Variants of a nanobody designed against a Sphingobacterium RepB family protein

The target is a RepB family plasmid replication initiator protein from Sphingobacterium, or possibly one domain of it. The nanobody's site is made mostly of helices, with adjoining loops and strands, and mixes charged and hydrophobic side chains. All structures here are predicted, and every statement about binding rests on their computed interfaces, not on measurement.

Target sequence: MRNNFKVFKRVYKHRCQPLEMQFLYRMILQHTSNGLSPEEVSFLMGKALDFISKVESFKIKTILAIDYYIFCRVLEVGSIHAMLPLGMNLSKQKYAYELHVNTLAEEVIYHLYRLSIEEGVQEIEFKIMDIRHNFDPNEPSTLNELRKVKRIIEAQVGTGYFNKNRSPYEIHKLVCMILDTYVKPKNLMKILEDLLNRSDELKLIRKESKYGFVYLSKSYEG

Starting nanobody sequence: QVQLQESGGGLVQAGGSLRLSCAASGNIYSDDLMGWYRQAPGKERELVAGIGGDGSTYYADSVKGRFTISRDNAKNTVYLQMNSLKPEDTAVYYCAVNSFKSGYLGLPTIYWGQGTQVTVSS

Co-folded model of the target and the binder:
Amino acid sequence: MRNNFKVFKRVYKHRCQPLEMQFLYRMILQHTSNGLSPEEVSFLMGKALDFISKVESFKIKTILAIDYYIFCRVLEVGSIHAMLPLGMNLSKQKYAYELHVNTLAEEVIYHLYRLSIEEGVQEIEFKIMDIRHNFDPNEPSTLNELRKVKRIIEAQVGTGYFNKNRSPYEIHKLVCMILDTYVKPKNLMKILEDLLNRSDELKLIRKESKYGFVYLSKSYEG
Amino acid sequence: QVQLQESGGGLVQAGGSLRLSCAASGNIYSDDLMGWYRQAPGKERELVAGIGGDGSTYYADSVKGRFTISRDNAKNTVYLQMNSLKPEDTAVYYCAVNSFKSGYLGLPTIYWGQGTQVTVSS
């Protein structure tokens, strides 16, 4: 049982062709089936932490092909066909859509509604249920998991791993491989943030690269 | 594509010394990071010592001053000299090579040895 859950609903509105909603559907499906929050996906992509939430709230209306590729890479999508609606016969007409995101005690429900041409009639385009009984991306970090991640990252600073640019996804994979288990990206996010704020030889810097943020040791800042 | 073979483990009295060796074969580059991890029963695996291609070294606080890591690039071999051994050093010791090129979205590859037992009796 979650002691600090919140129940709330958000509604986001967007007018577009159905193809755009097919991409949104697949993005929501992928991160929810991987048990990752929009913030955690944005982190792994090397983007601002609100990048995915801006996509899902329609503040970012067009997703670049390179960002879609990076999304697939950091979520380890096994086949690009899962992300492309190539076999669908989709209307090129624009429709008014509403994405309803209903956060409940043990699940988040995404409903996409399309308003008919006869205004006021809503048709359900998709429903995704993110059931969180085994993995909740909003669950607070534990001190034990944070301690393990901290030990690993500080050791990697010492071995020279960060003498080269390292993407968040790359660092996350390394931590998971060393611990031989899946580690919540938010725990890595916390430890990296702490190291950005240090003033000693363990200090990391974050810099923007061509495709997103990377991390390196301060002594190797160009 | 990389195989690691550890040797040099065994039983030793507290205060004694052991020298672990790890011979690497396959596609090993001088820039690859090499190191030793250990895992005691019921404990998580931890990095004990590491050495980079430029010769820089890392040691866990629990072994600083007692352990020395070194590398012979011509033989693709890393060594761990363990002096002043304590019962707390008892573990399976694993050689590791982190064969990873820099680049955005590069995937790390860590190759692990099969492990060698070190037992330190009091």

Each mutant is made from the best design so far and compared with it. The first, Y104R in the nanobody's CDR3 loop, is expected to be a far weaker binder. Tyr104 hydrogen-bonds to the backbone of target Met45 and nestles among target Ile70, Ser167, Tyr211, Gly212 and Val214. With arginine, the nanobody cannot be placed reliably. A flexible, charged side chain is probably a poor substitute for a ring in this partly hydrophobic niche.

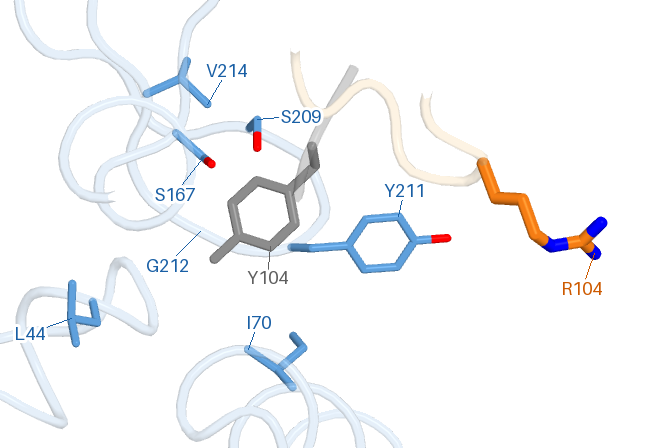
Y104R, overlaid on the earlier pose near target Ile70, Tyr211 and Val214, with the old side chain gray, the new one orange and target residues blue. The close-ups each come from a single predicted structure, whose polar contacts are dashed; the text counts only contacts that most of the models share.

With G106N and L107D together in CDR3, the modelled interaction gets stronger, and both edits are kept. Leu107 rests against target Tyr169, whereas Asp107 hydrogen-bonds to it and forms a salt bridge with target Arg73. Asn106 grazes target Glu170, where glycine had no regular partner. An acid plausibly suits this basic spot, but the mutant does not separate the edits.

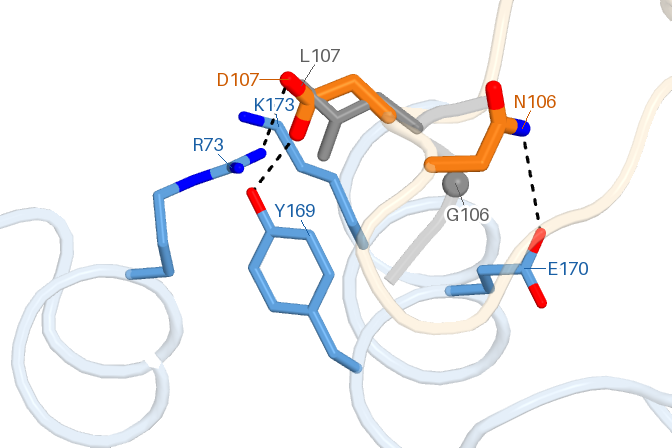
G106N and L107D with target Arg73, Tyr169, Glu170 and Lys173.

G52D, in CDR2, underperforms greatly in silico. Gly52 has no persistent contact with the target, yet aspartate leaves the complex without a dependable arrangement. The contacts do not explain this, although the position may lack room for a side chain or need glycine's backbone freedom.

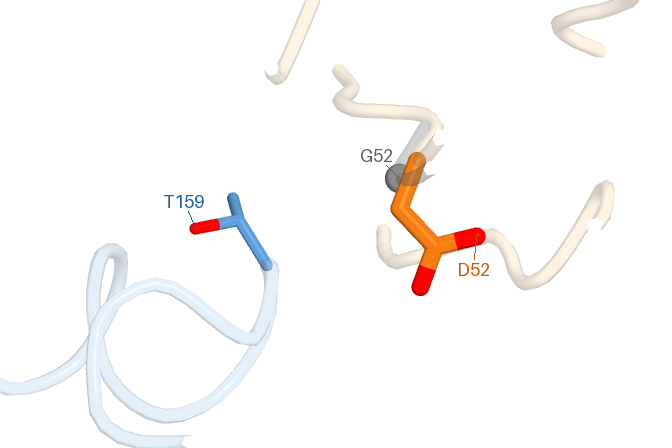
G52D, overlaid on the earlier pose beside target Thr159.

The CDR3 edit S102W makes the modelled interaction much weaker. Ser102 lies against target Lys164, while tryptophan finds no lasting partner, and a new contact between binder Phe100 and target Arg166 does not compensate. The large indole ring may not fit where serine sits.

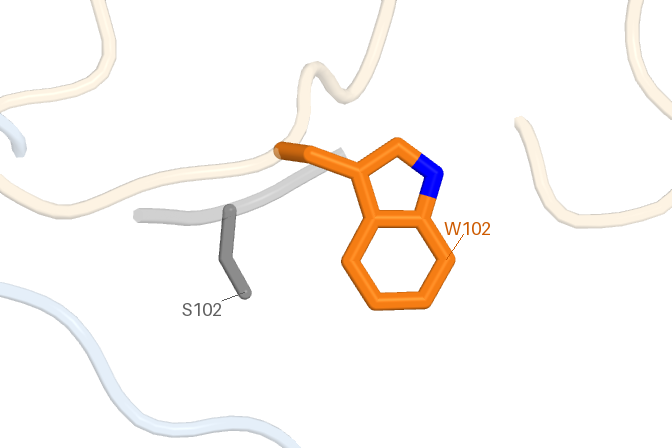
S102W, with the earlier binder overlaid on the new pose and no target residue near enough to draw.

The mutant L33G, in CDR1, is expected to be a stronger binder and becomes the best design so far. Glycine gives up leucine's contact with target Tyr161, but other binder residues adjust. Asn98 gains a hydrogen bond to target Gln156, Phe100 meets target Thr159, and Tyr58 exchanges target Gly158 and Thr159 for Glu154. Removing bulk may let the neighbouring loops settle more favourably.

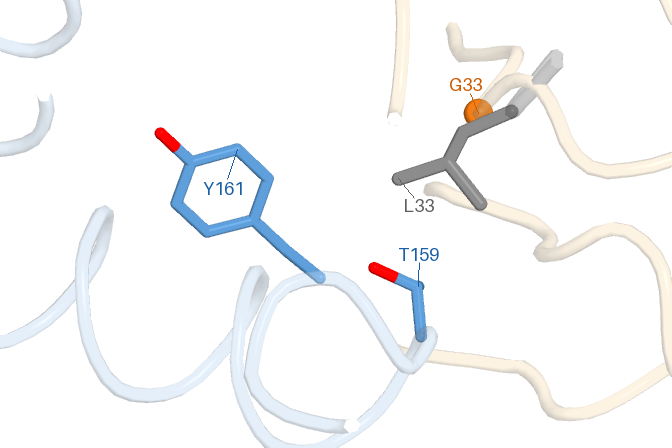
L33G beside target Thr159 and Tyr161.

Y58S, in CDR2, underperforms in silico. Tyr58 spans Glu154 and Ala155 on a target helix, whereas serine reaches only Ala155. A ring presumably covers this helical surface better than a short side chain can.

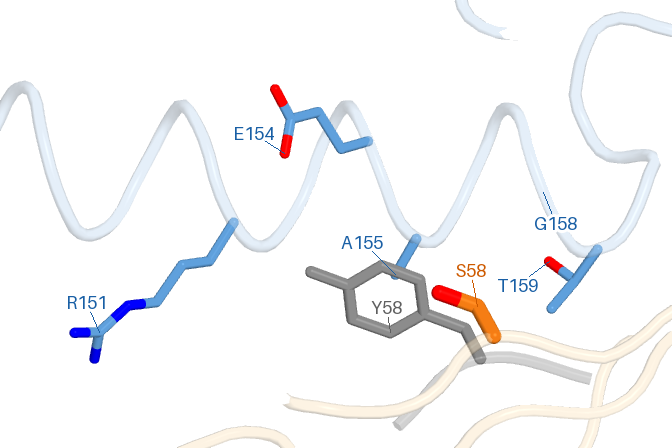
Y58S with target Arg151, Glu154, Ala155 and Thr159.

When Y58W in CDR2 is combined with Y104T in CDR3, the modelled interaction gets far weaker. Trp58 retains target Ala155 but loses Glu154. Thr104 still touches target Tyr211, but lacks tyrosine's hydrogen bonds to the target backbone at Met45 and Tyr211 and its contacts with target Ser167 and Val214. The losses at position 104 echo Y104R, though either edit could contribute.

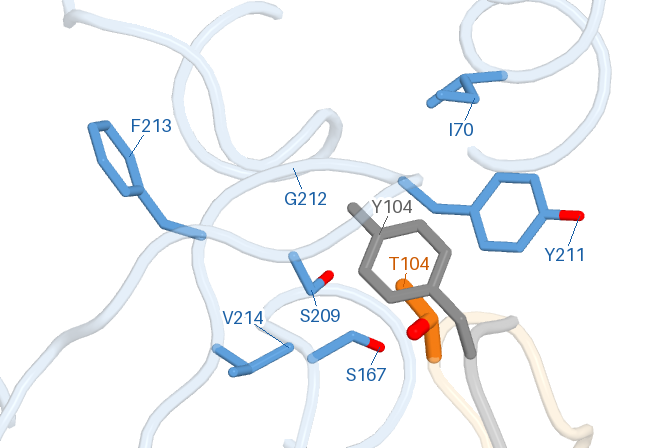
Y104T among target Ile70, Ser167, Tyr211 and Val214.

The CDR3 pair F100Y and K101H is expected to give a much weaker binder. Phe100 lies along target Thr159, Gly160 and Tyr161, and its backbone hydrogen-bonds to target Lys164 and Arg166. Tyr100 stays against Tyr161 and hydrogen-bonds to target Gln156 and Thr159, but those backbone bonds disappear. His101 preserves lysine's backbone bond to target Arg166, and binder Ile110 gains target Leu174. The added hydroxyl may pull the loop out of register, although an effect of histidine cannot be excluded.

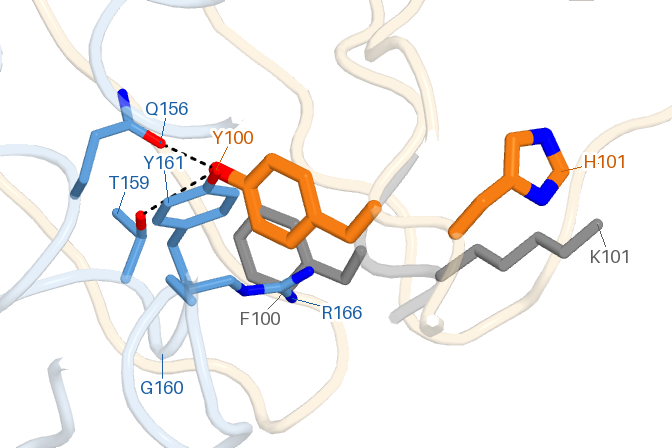
F100Y and K101H with target Gln156, Thr159, Tyr161 and Arg166.

With S102V in CDR3, the modelled interaction gets weaker. Valine touches target Lys164 just as serine does, so the contacts offer no explanation. Taken with S102W, the result suggests that a small, polar residue suits this position beside a charged target loop.

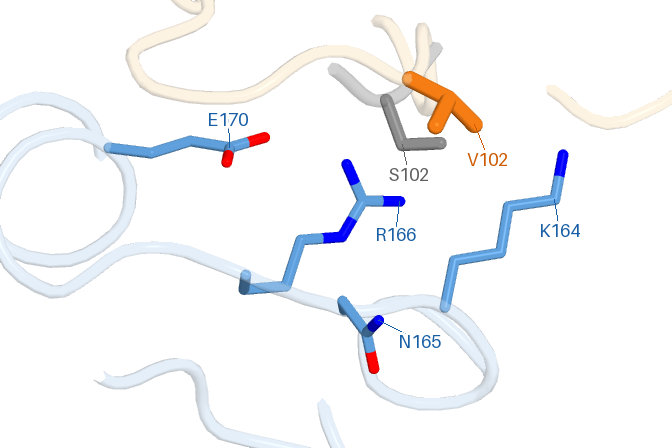
S102V near target Lys164, Asn165, Arg166 and Glu170.

N98L, also in CDR3, outperforms the best design so far in silico and is carried forward. Asn98 hydrogen-bonds to target Gln156, while leucine instead tucks against target Tyr161 and Leu174. Binder Pro108 also gains contact with target Glu170. Covering an aromatic and aliphatic patch appears to be worth more here than the polar bond it replaces.

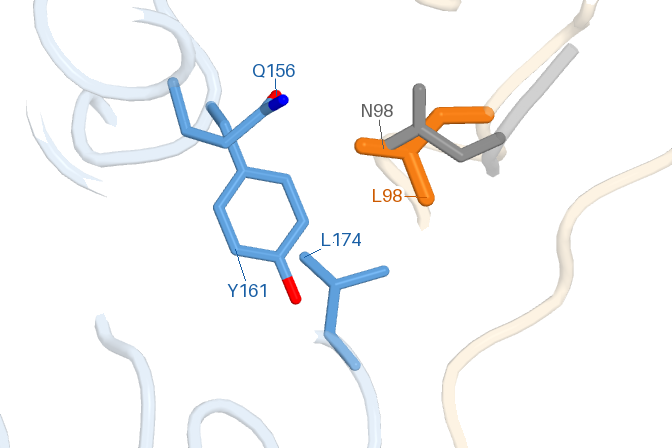
N98L with target Gln156, Tyr161 and Leu174.

The mutant carrying F100L and L105G in CDR3 underperforms by a wide margin in silico. Of phenylalanine's target partners, Leu100 keeps only Tyr161. Gly105 loses leucine's contacts with target Ile70, Arg73 and Tyr169, along with its backbone hydrogen bond to Arg73. Binder Ser102, Tyr104 and Asn106 also lose interactions, despite a new hydrogen bond from binder Asp54 to target Asn163. Both edits remove hydrophobic surface and probably loosen the loop, but their shares are unknown.

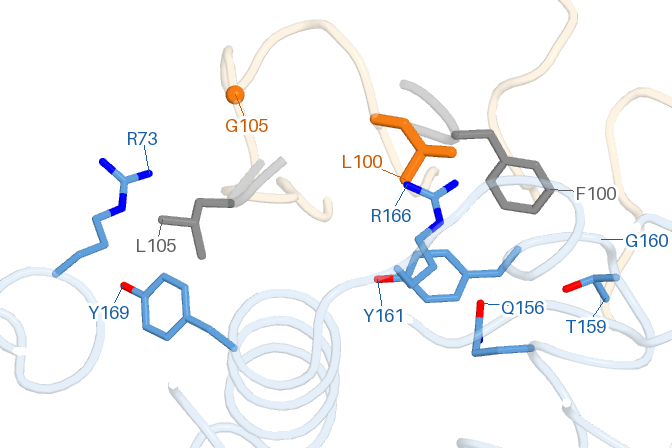
F100L and L105G with target Arg73, Tyr161, Arg166 and Tyr169.

K101Y with P108K, both in CDR3, leaves the modelled interaction far weaker. Tyr101 maintains the backbone bond to target Arg166. Pro108 sits against Glu170, Lys173, Leu174 and Met177 on a target helix, and lysine holds none of them. The nanobody shifts, parting its Asp31, Tyr58 and Leu98 from target Lys164, Glu154 and Leu174, respectively. Replacing a rigid ring with a positive charge near target Lys173 is a plausible cause, though neither edit is tested alone.

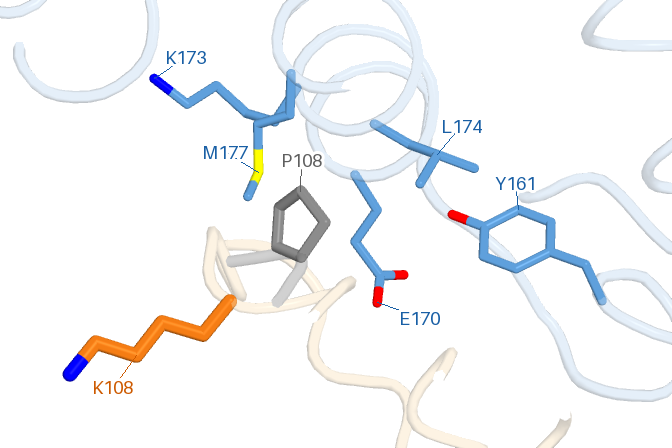
P108K beside target Glu170, Lys173, Leu174 and Met177.

N106G, which restores the starting residue in CDR3, is expected to yield a far weaker binder. In the best design so far, Asn106 both leans on target Glu170 and hydrogen-bonds to it, whereas glycine only brushes target Tyr169 and Glu170. Binder Tyr104 also loses its bond to the backbone of target Tyr211, and binder Pro108 leaves Glu170. Because binder Asp107 remains, this shows that asparagine matters in its own right in this background, perhaps by steadying the loop.

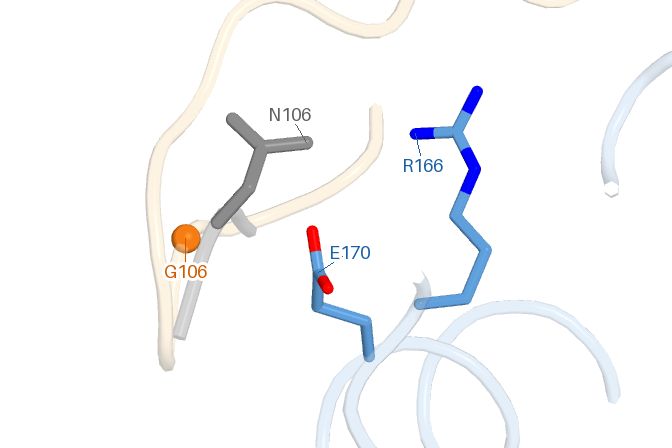
N106G near target Arg166 and Glu170.

The CDR3 mutant L105I underperforms markedly in silico. Isoleucine keeps the backbone hydrogen bond to target Arg73 but loses leucine's packing against target Ile70, Arg73 and Tyr169. Binder Asn106 also separates from target Glu170, and binder Tyr58 from target Glu154. Shape seems to count as well as hydrophobicity, since isoleucine is the same size but branches closer to the backbone.

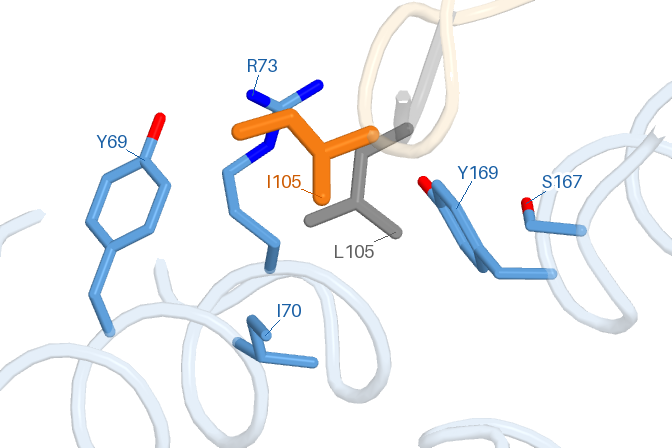
L105I among target Tyr69, Ile70, Arg73 and Tyr169.

After I51T in CDR2, the modelled interaction is about the same, and the edit is not kept. Either side chain merely skims target Thr159. Elsewhere, binder Glu44 gains a salt bridge with target Arg147 and binder Asp54 a hydrogen bond to target Asn163, while binder Tyr58 loses target Glu154. Position 51 probably tolerates the change because it is peripheral to the interface.

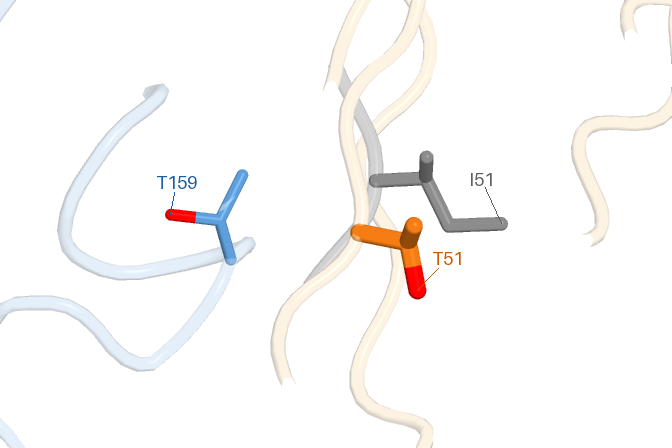
I51T beside target Thr159.

Y58H in CDR2 together with K101Q in CDR3 performs about as well in silico as the best design so far, which stays in place. Histidine covers target Glu154 and Ala155 as tyrosine does, and glutamine preserves the backbone bond to target Arg166. This is consistent with a moderately sized ring sufficing at 58 and a mainly backbone role for 101, although opposing effects could cancel.

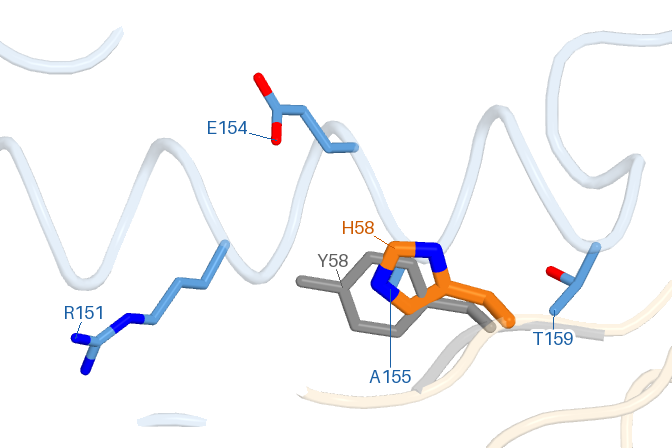
Y58H with target Arg151, Glu154, Ala155 and Thr159.

The best design overall carries L33G, N98L, G106N and L107D. It is expected to be a far stronger binder than the starting nanobody, and its interface is predicted with confidence.

Final nanobody sequence: QVQLQESGGGLVQAGGSLRLSCAASGNIYSDDGMGWYRQAPGKERELVAGIGGDGSTYYADSVKGRFTISRDNAKNTVYLQMNSLKPEDTAVYYCAVLSFKSGYLNDPTIYWGQGTQVTVSS

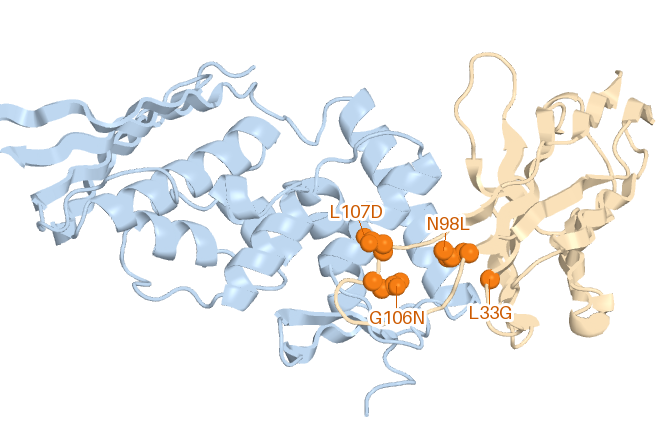
The whole final complex, with the target pale blue, the binder pale orange and side chains that differ from the start as orange spheres.

Against this target, the predictions favour an interface carried by CDR3, with closely fitted hydrophobic and aromatic side chains. These are Leu98 against target Tyr161 and Leu174, Phe100 along target Thr159 to Tyr161, Tyr104 among target Ile70, Tyr211 and Val214, and Leu105 against target Ile70, Arg73 and Tyr169. Binder Pro108 and Ile110 cover the helix around target Met177. The charged surface takes polar partners, with binder Asn106 at target Glu170 and binder Asp107 at target Arg73 and Lys173. Evidence for binder Phe100, Asp107 and Pro108 comes from contacts and paired edits only, and Ile110 is untested.

Around this core, the predictions favour glycine at binder positions 33 and 52, a small serine at 102, and tyrosine or possibly histidine at 58. They argue against aspartate at 52, serine at 58, bulkier hydrophobic residues at 102, loss of the ring at 104, even a change as modest as isoleucine at 105, and glycine at 106.